# Shaping a minibinder against proline–tRNA ligase

A tryptophan sits in a loop of proline–tRNA ligase from Pseudomonadota, at a site that mixes hydrophobic and acidic side chains. This enzyme is our target, and a 72-residue minibinder meets it with two helices. The structures and binding effects described here are inferred by computation, not observed in experiments.

Target sequence: MGSYGIGVSRLVAALIEAGHDDAGIVWPESVAPFDVGLINLKAGDAAVDLACENILARLEAAGRDVLYDDTDGRAGAKFATMDLIGLPWQLIVGPKGLADGVVELKRRATGERETLSLESALARLAG

Starting binder: QPPPTTPREARRQENQRLMLAAIRDLRSSILAYRDWRRRNGEADPEKDARIEAYLRRIDRRLRAHFGIPENQ

Here is the predicted structure of the unmutated complex.
């Protein structure tokens, strides 16, 4: 289980010098304080909330540390905040995608976004 | 912040607290690095500008998401 908090100032200094982009720090997977940022695009929506709670439970059971954003904020603000924190992966769950059986997975280091089934995303992150 | 009335509300407040703590911890680490650079004479205008831009972005997130005043 990874530690919350970005408390190693020498490591953060190295990331500021070499491991960042215009949006924030880019944590390598081996030292990131959380493995996955889970982003709920419509907090309060019963289907999205339930899916995110299930995802959170499954990732934590697989030994992944998850930072879950279920705030009421706008999607763009949530993306900007997670990019600023710079976790290796973002898993993005919205009502439209969920209705189609898909979620978005973003690899922070490359900026690559993928739309895939929830089960494929969990296999990638947990496994 | 009003106390939660349901277990779901309690989870949401804890998640928000964790998000705020992550941003504040990042801010503290960057400030410590900036202070270290200043004490050690590590002037570099491009690096210094990036650090200040980073701190401004953090302060904007604190204000926009959590109502925390910038620069204090």
């Amino acid at each position: 289980m990874g530690s919350y908090g970005i408390g190693v100032s020498r490591l953060v200094a190295a990331l500021i010098e070499a491991g960042h982009d215009d949006a924030g720090i880019v944590w390598p997977e081996s030292v990131a304080p959380f493995d996955v940022g889970l982003i709920n695009l419509k907090a309060g929506d019963a289907a999205v909330d339930l899916a995110c709670e299930n995802i959170l439970a499954r990732l934590e059971a697989a030994g992944r540390d998850v930072l879950y954003d279920d705030t009421d904020g706008r999607a763009g603000a949530k993306f900007a905040t997670m990019d600023l924190i710079g976790l290796p992966w973002q898993l993005i769950v919205g009502p439209k995608g969920l209705a189609d059986g898909v979620v978005e997975l973003k690899r922070r280091a490359t900026g690559e976004r993928e739309t895939l089934s929830l089960e494929s995303a969990l296999a990638r992150l947990a496994g | 912040q009003p106390p939660p009335t349901t277990p779901r509300e309690a989870r949401r407040q804890e998640n928000q607290r964790l998000m705020l703590a992550a941003i504040r911890d990042l801010r503290s680490s960057i400030l410590a690095y900036r202070d270290w650079r200043r004490r050690n004479g590590e002037a570099d205008p491009e690096k210094d500008a990036r650090i200040e831009a980073y701190l401004r972005r953090i302060d904007r997130r604190l204000r926009a998401h959590f109502g925390i005043p910038e620069n204090q």

Each round makes replacements in the baseline, the best binder so far.

1. What happens with I30K and Y33A in the binder's first helix, where both original residues touch the target's Ile16 and the tyrosine also reaches Ala13 and Glu17? The pair is predicted to be very harmful, and the baseline stays. No reliable pose emerges. Trading hydrophobic bulk for a charge and a methyl group may spoil the packing, though the two effects cannot be separated.

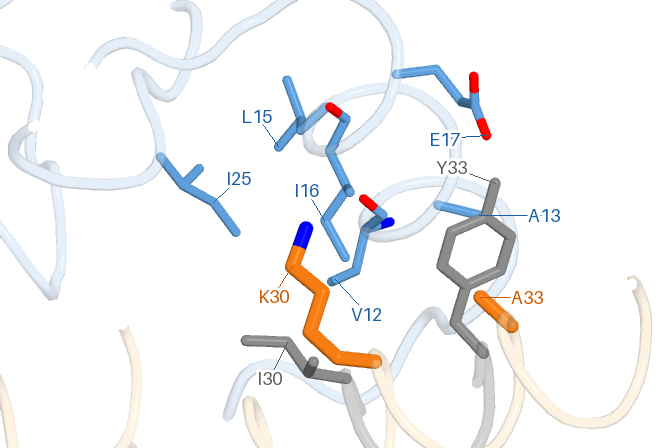
Y33A and I30K laid onto the earlier pose near target Ala13, Ile16 and Glu17, with old side chains gray, new ones orange and target residues blue. Only one of the repeated predictions is pictured each time, with dashes for its possible hydrogen bonds; the description keeps to bonds found in a majority of the models.

2. Binder Leu18 grazes target Leu67, and binder Ser29 rests on target Val12, so what do L18M and S29W do? They are predicted to be harmless but are not kept. Methionine reaches the target's Phe34, and tryptophan spreads over its Met1, Tyr4, Val8, Val12 and Trp27. Broader contact need not mean stronger predicted binding.

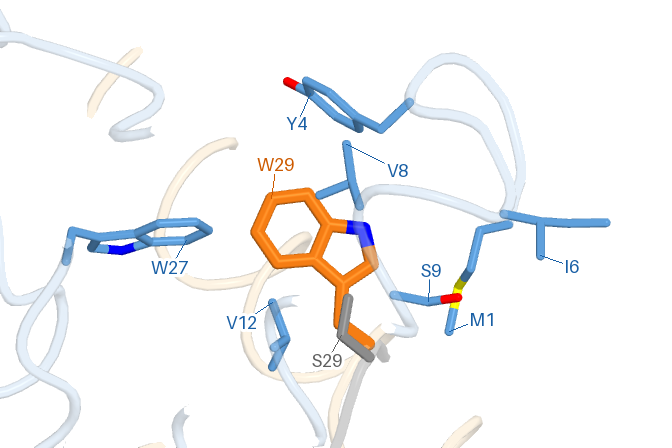
S29W among target Met1, Tyr4, Val8, Val12 and Trp27.

3. How does R37N fare, given that this first-helix arginine forms a salt bridge with target Glu17? The calculation has no real preference, so the baseline stands. Asparagine finds no lasting partner, which suggests the bridge is dispensable here.

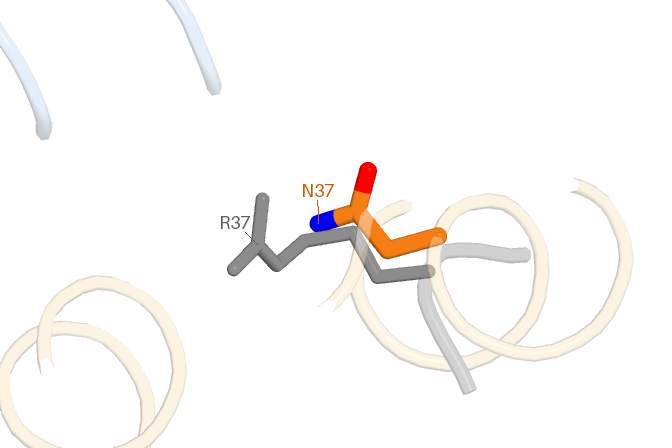
R37N, with the old binder laid onto the new pose and no target residue near enough to draw.

4. What about R12G and L18H, where arginine engages the target's Asp70 and Asp72 and leucine brushes its Leu67? The variant underperforms badly in silico and is dropped. It cannot be placed with confidence. Glycine removes a charge pairing and may loosen the helix, but the polar histidine could share the blame.

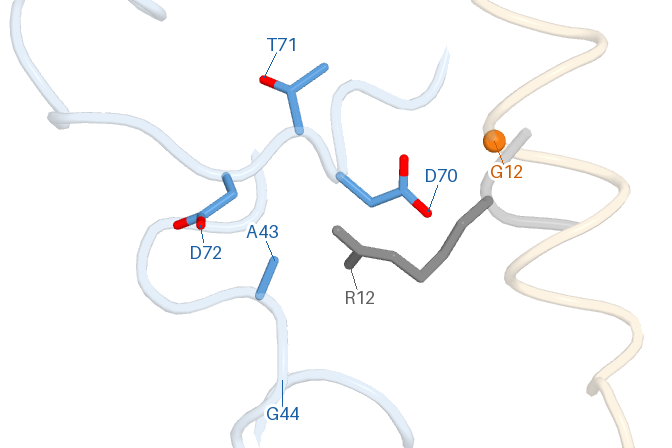
R12G beside target Asp70, Thr71 and Asp72.

5. Binder Asn15 touches the target's Tyr68 and hydrogen-bonds to its Asp70, while second-helix Arg61 lies against the target's Ala80, Thr81 and Leu84. What follows from N15Y with R61Y? The pair is expected to hurt and is set aside. The pose is uncertain, so crowding by either ring is only a guess.

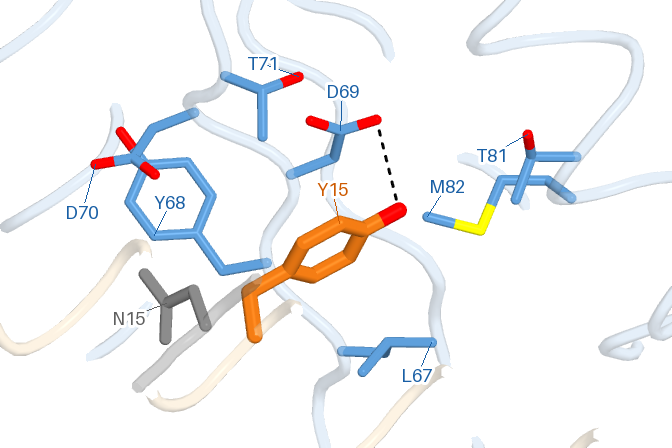
N15Y near target Leu67, Tyr68, Asp69 and Asp70.

6. With binder Ser29 on target Val12 and binder Lys47 salt-bridged to target Glu17, how do S29M and K47H compare? They perform about like the baseline in silico and are not adopted. Methionine adds target Trp27, and histidine hydrogen-bonds to Glu17, so added packing may offset the lost bridge.

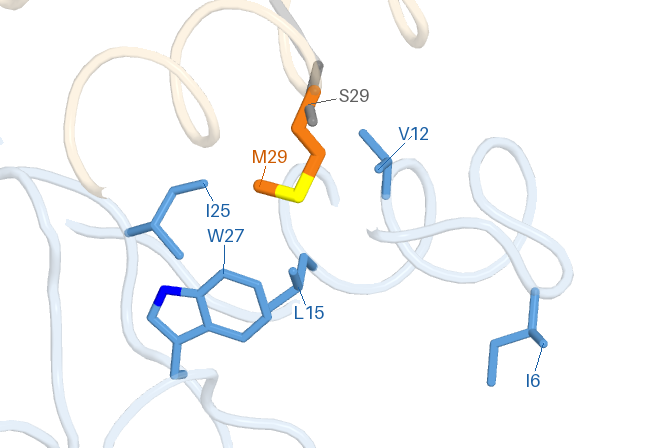
S29M near target Val12 and Trp27.

7. Can N15H alone take over the asparagine's contacts with target Tyr68 and Asp70? It is disfavored by the calculation, and asparagine stays. Again there is no trustworthy pose. This round isolates position 15, where a small amide seems to fit better than a ring.

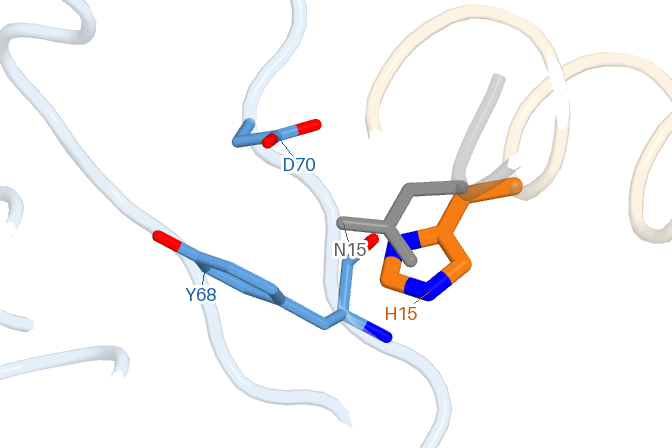
N15H laid onto the earlier pose beside target Tyr68 and Asp70.

8. Binder Ala21 has no steady partner, and binder Ile23 leans on target Ile85, so what comes of A21F with I23Q? The combination is predicted to be harmful and is discarded. Without a dependable pose, either the added bulk or the lost hydrophobic contact could be responsible.

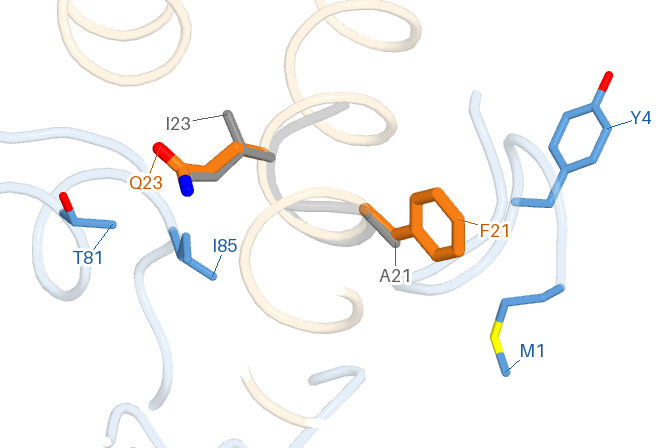
I23Q and A21F with target Met1, Tyr4, Thr81 and Ile85.

9. Binder Ala22 hardly reaches target Leu67 and Ile85, while second-helix Tyr54 covers target Gly24, Ile25 and Leu84. How do A22V and Y54L fare? Together they outperform in silico and become the baseline. Valine nestles against target Phe34 and Ile85, and leucine against target His20 and Gly24, giving up tyrosine's hydrogen bond to the Ile25 backbone. Better hydrophobic filling is plausible, though neither replacement earns sole credit.

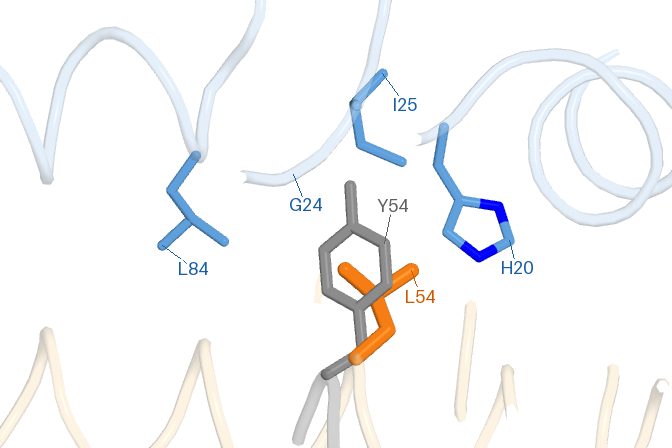
Y54L among target His20, Gly24, Ile25 and Leu84.

10. What of R11H and L18F, where arginine pairs with target Glu53 and leucine now touches target Phe34 and Leu67? They are expected to hurt greatly, and neither is kept. Histidine has no steady contact, phenylalanine keeps leucine's partners, and binder Val22 loses target Ile85. The missing bridge, or a ring disturbing nearby packing, may explain it.

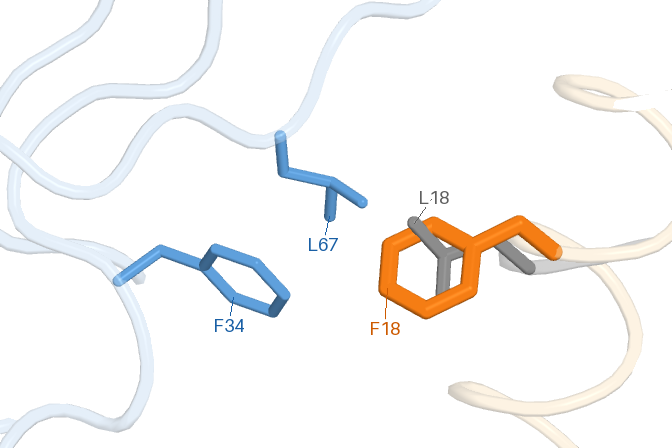
L18F beside target Phe34 and Leu67.

11. Is there room for V22F where valine meets target Phe34 and Ile85? The replacement is strongly favored by the calculation and joins the baseline. The pose shifts, and the ring settles against the target's Ile6, Trp27, Pro33 and Ile85. It probably fills a hydrophobic pocket that alanine and valine are too short to occupy.

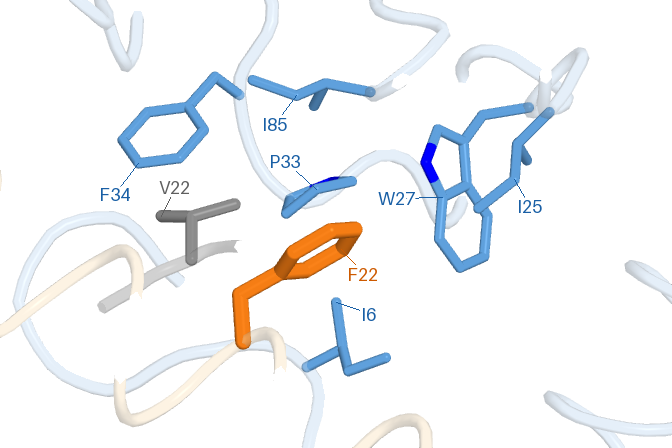
V22F among target Ile6, Trp27, Pro33, Phe34 and Ile85.

12. Binder Asp25 now touches target Ile6 and bonds to the backbone of Gly7, while binder Ala32 skims target Arg10. What do D25N and A32L bring? They underperform severely in silico, leaving the baseline unchanged. The pose moves again, with asparagine on target Gly5 and leucine unpartnered. The pair may upset the seating established in the previous round.

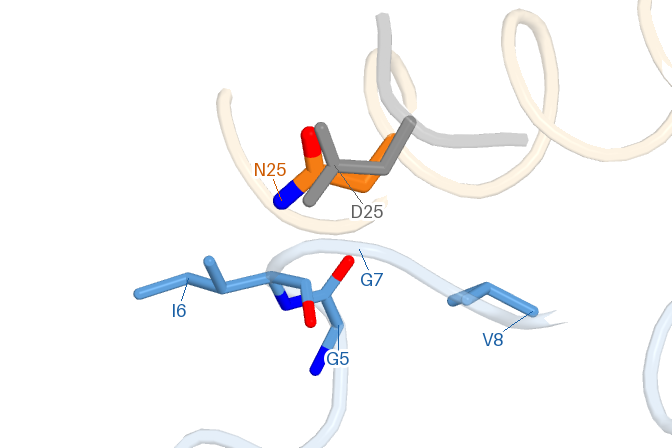
D25N near target Gly5, Ile6, Gly7 and Val8, with the old binder laid onto the new pose.

13. How about Y33L and R61D, where tyrosine lies along the target's Arg10, Ala13, Ala14 and Glu17, and arginine on its Thr81 and Leu84? The pair is predicted to be helpful and is carried forward. Leucine keeps all of tyrosine's partners except Glu17, aspartate keeps Leu84, and binder Ile51 and His65 gain contacts with target Ile16 and Thr81, respectively. Smaller side chains may let the helices settle more snugly, but their contributions are not isolated.

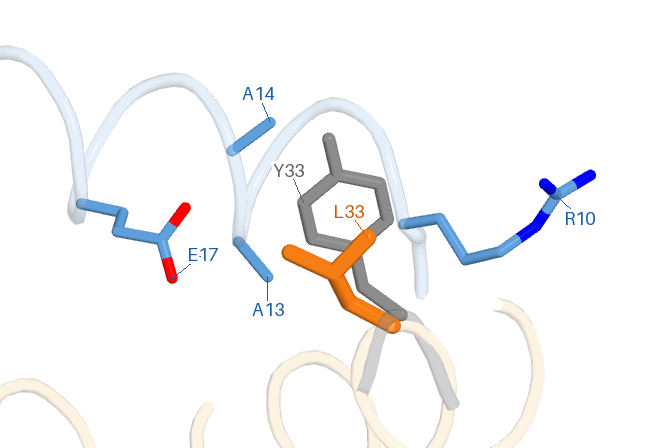
Y33L beside target Arg10, Ala13, Ala14 and Glu17.

14. Binder Trp36 rests on target Arg10, and binder His65 hydrogen-bonds to target Asp69, Thr71 and Thr81. Where do W36E and H65N lead? The calculation disfavors them, so both are dropped. Glutamate gains a salt bridge with Arg10, but of histidine's hydrogen bonds, asparagine retains only the one to Asp69. The new bridge may not repay the lost bonds and bulk.

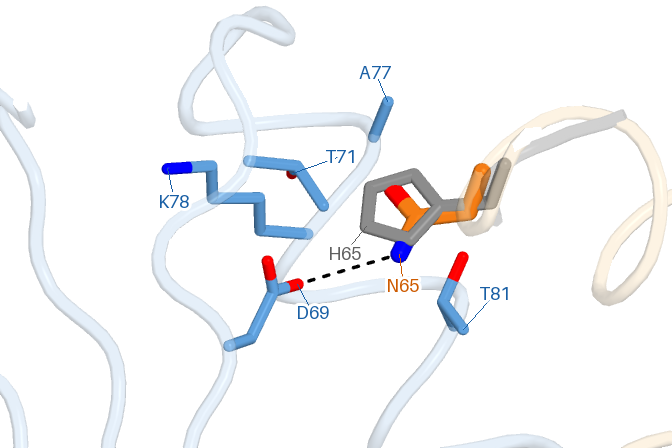
H65N among target Asp69, Thr71, Ala77, Lys78 and Thr81.

15. Does R17L matter, at a first-helix position with no lasting target contact? It is expected neither to help nor to hurt, and arginine stays. Leucine picks up target Tyr4, a loop contact perhaps too peripheral to count.

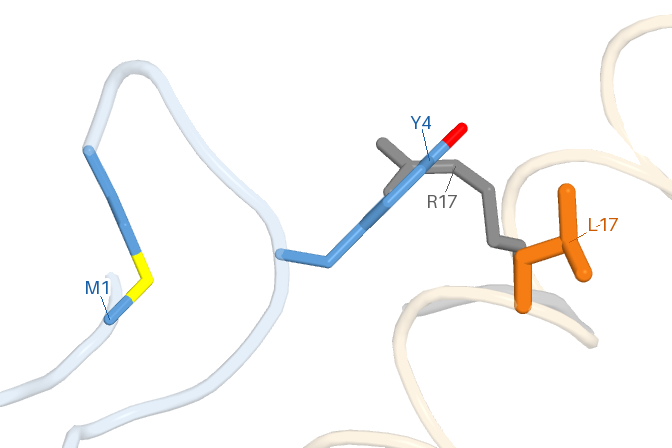
R17L near target Met1 and Tyr4.

16. Binder Met19 and Leu62 both touch target Ile85, and the methionine also meets target Leu67. What if they trade identities through M19L and L62M? The swap underperforms in silico and is not retained. Leu19 holds only Leu67, and Met62 scarcely reaches Ile85, suggesting that covering this isoleucine depends on side-chain shape.

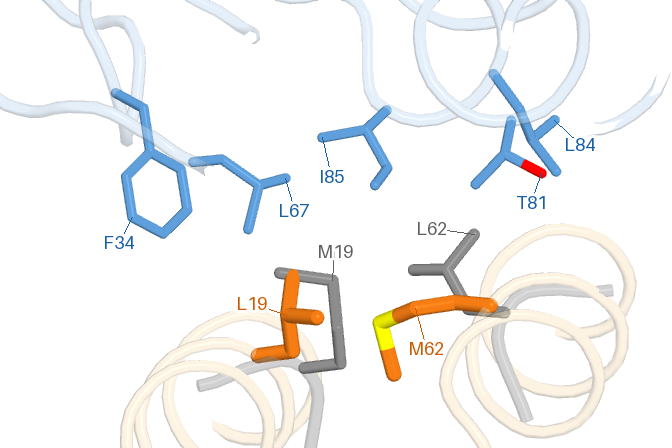
M19L and L62M near target Leu67, Leu84 and Ile85.

17. And if M19L comes instead with L18E, whose original leucine lies against target Phe34? This pairing is predicted to be harmful, so the baseline holds. Glutamate remains on Phe34, and Leu19 again misses target Ile85. The repeated loss points toward methionine's reach, although a charge against an aromatic ring may also cost something.

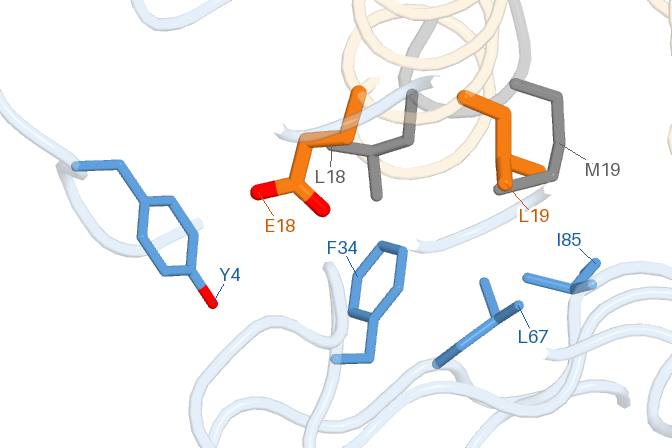
M19L and L18E with target Tyr4, Phe34, Leu67 and Ile85.

18. What does D25L do, when the aspartate touches target Ile6, Gly7 and Val8 and bonds to that loop's backbone? It is predicted to be harmless, though not adopted. Leucine makes no steady contact, while binder Leu26 and Ser29 gain contacts that may compensate. Losing aspartate therefore seems insufficient to explain round 12.

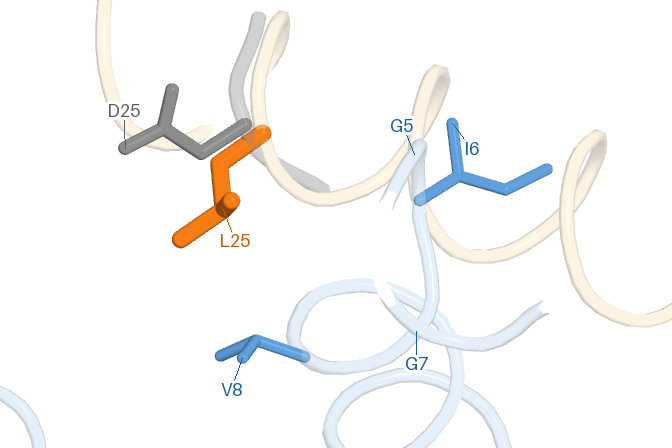
D25L beside target Gly5, Ile6, Gly7 and Val8.

19. Binder Arg8 touches the target's Ala43 and forms salt bridges with its Asp70 and Asp72, so how does R8Y fare? It roughly matches the baseline in silico, and arginine remains. Tyrosine lies against Asp70, and a new bridge from binder Arg11 to target Glu53 may make up the difference.

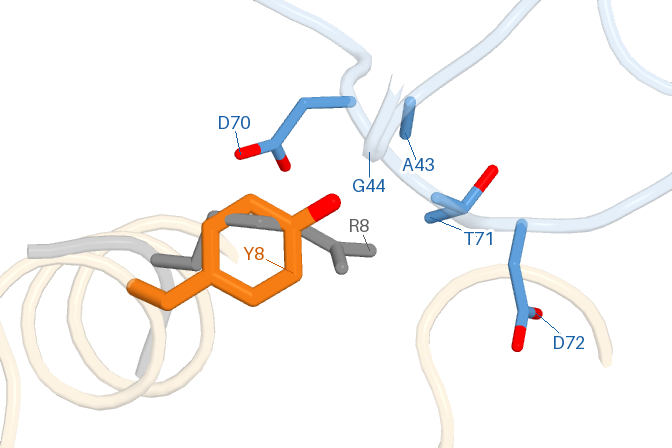
R8Y near target Ala43, Asp70 and Asp72.

The best design overall comes from round 13. It carries A22F (by way of valine), Y33L, Y54L and R61D, and far outperforms the start in silico, with a confidently predicted interface.

Final binder: QPPPTTPREARRQENQRLMLAFIRDLRSSILALRDWRRRNGEADPEKDARIEALLRRIDRDLRAHFGIPENQ

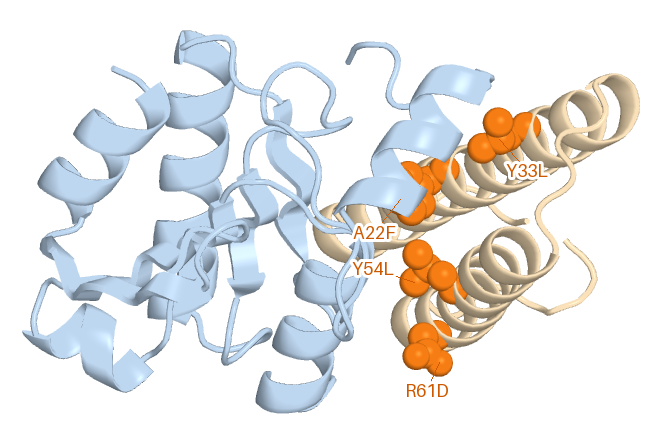
The whole final complex, with the target pale blue, the binder pale orange and side chains that differ from the start as orange spheres.

What does this target want from a binder? The predictions most clearly favor a large hydrophobic ring at binder position 22, against the target's Ile6, Trp27, Pro33 and Ile85. They also prefer asparagine to histidine at binder position 15, beside target Tyr68.

Paired replacements give softer guidance. They favor keeping binder Leu18, Met19 and Leu62 over the target's Phe34, Leu67 and Ile85, along with binder Trp36 on target Arg10 and the hydrogen-bonding binder His65. Leucines at binder positions 33 and 54 and aspartate at 61 belong to favored pairs.

The calculation disfavors combinations that put charged or polar groups at hydrophobic binder positions 18, 23 or 30, remove the arginines at 11 or 12, or join D25N with A32L. Binder positions 8, 17, 29 and 37 tolerate the replacements tried, without benefit. Overall, the predictions favor filling the hydrophobic center and preserving the packing around it over adding contacts at the edges.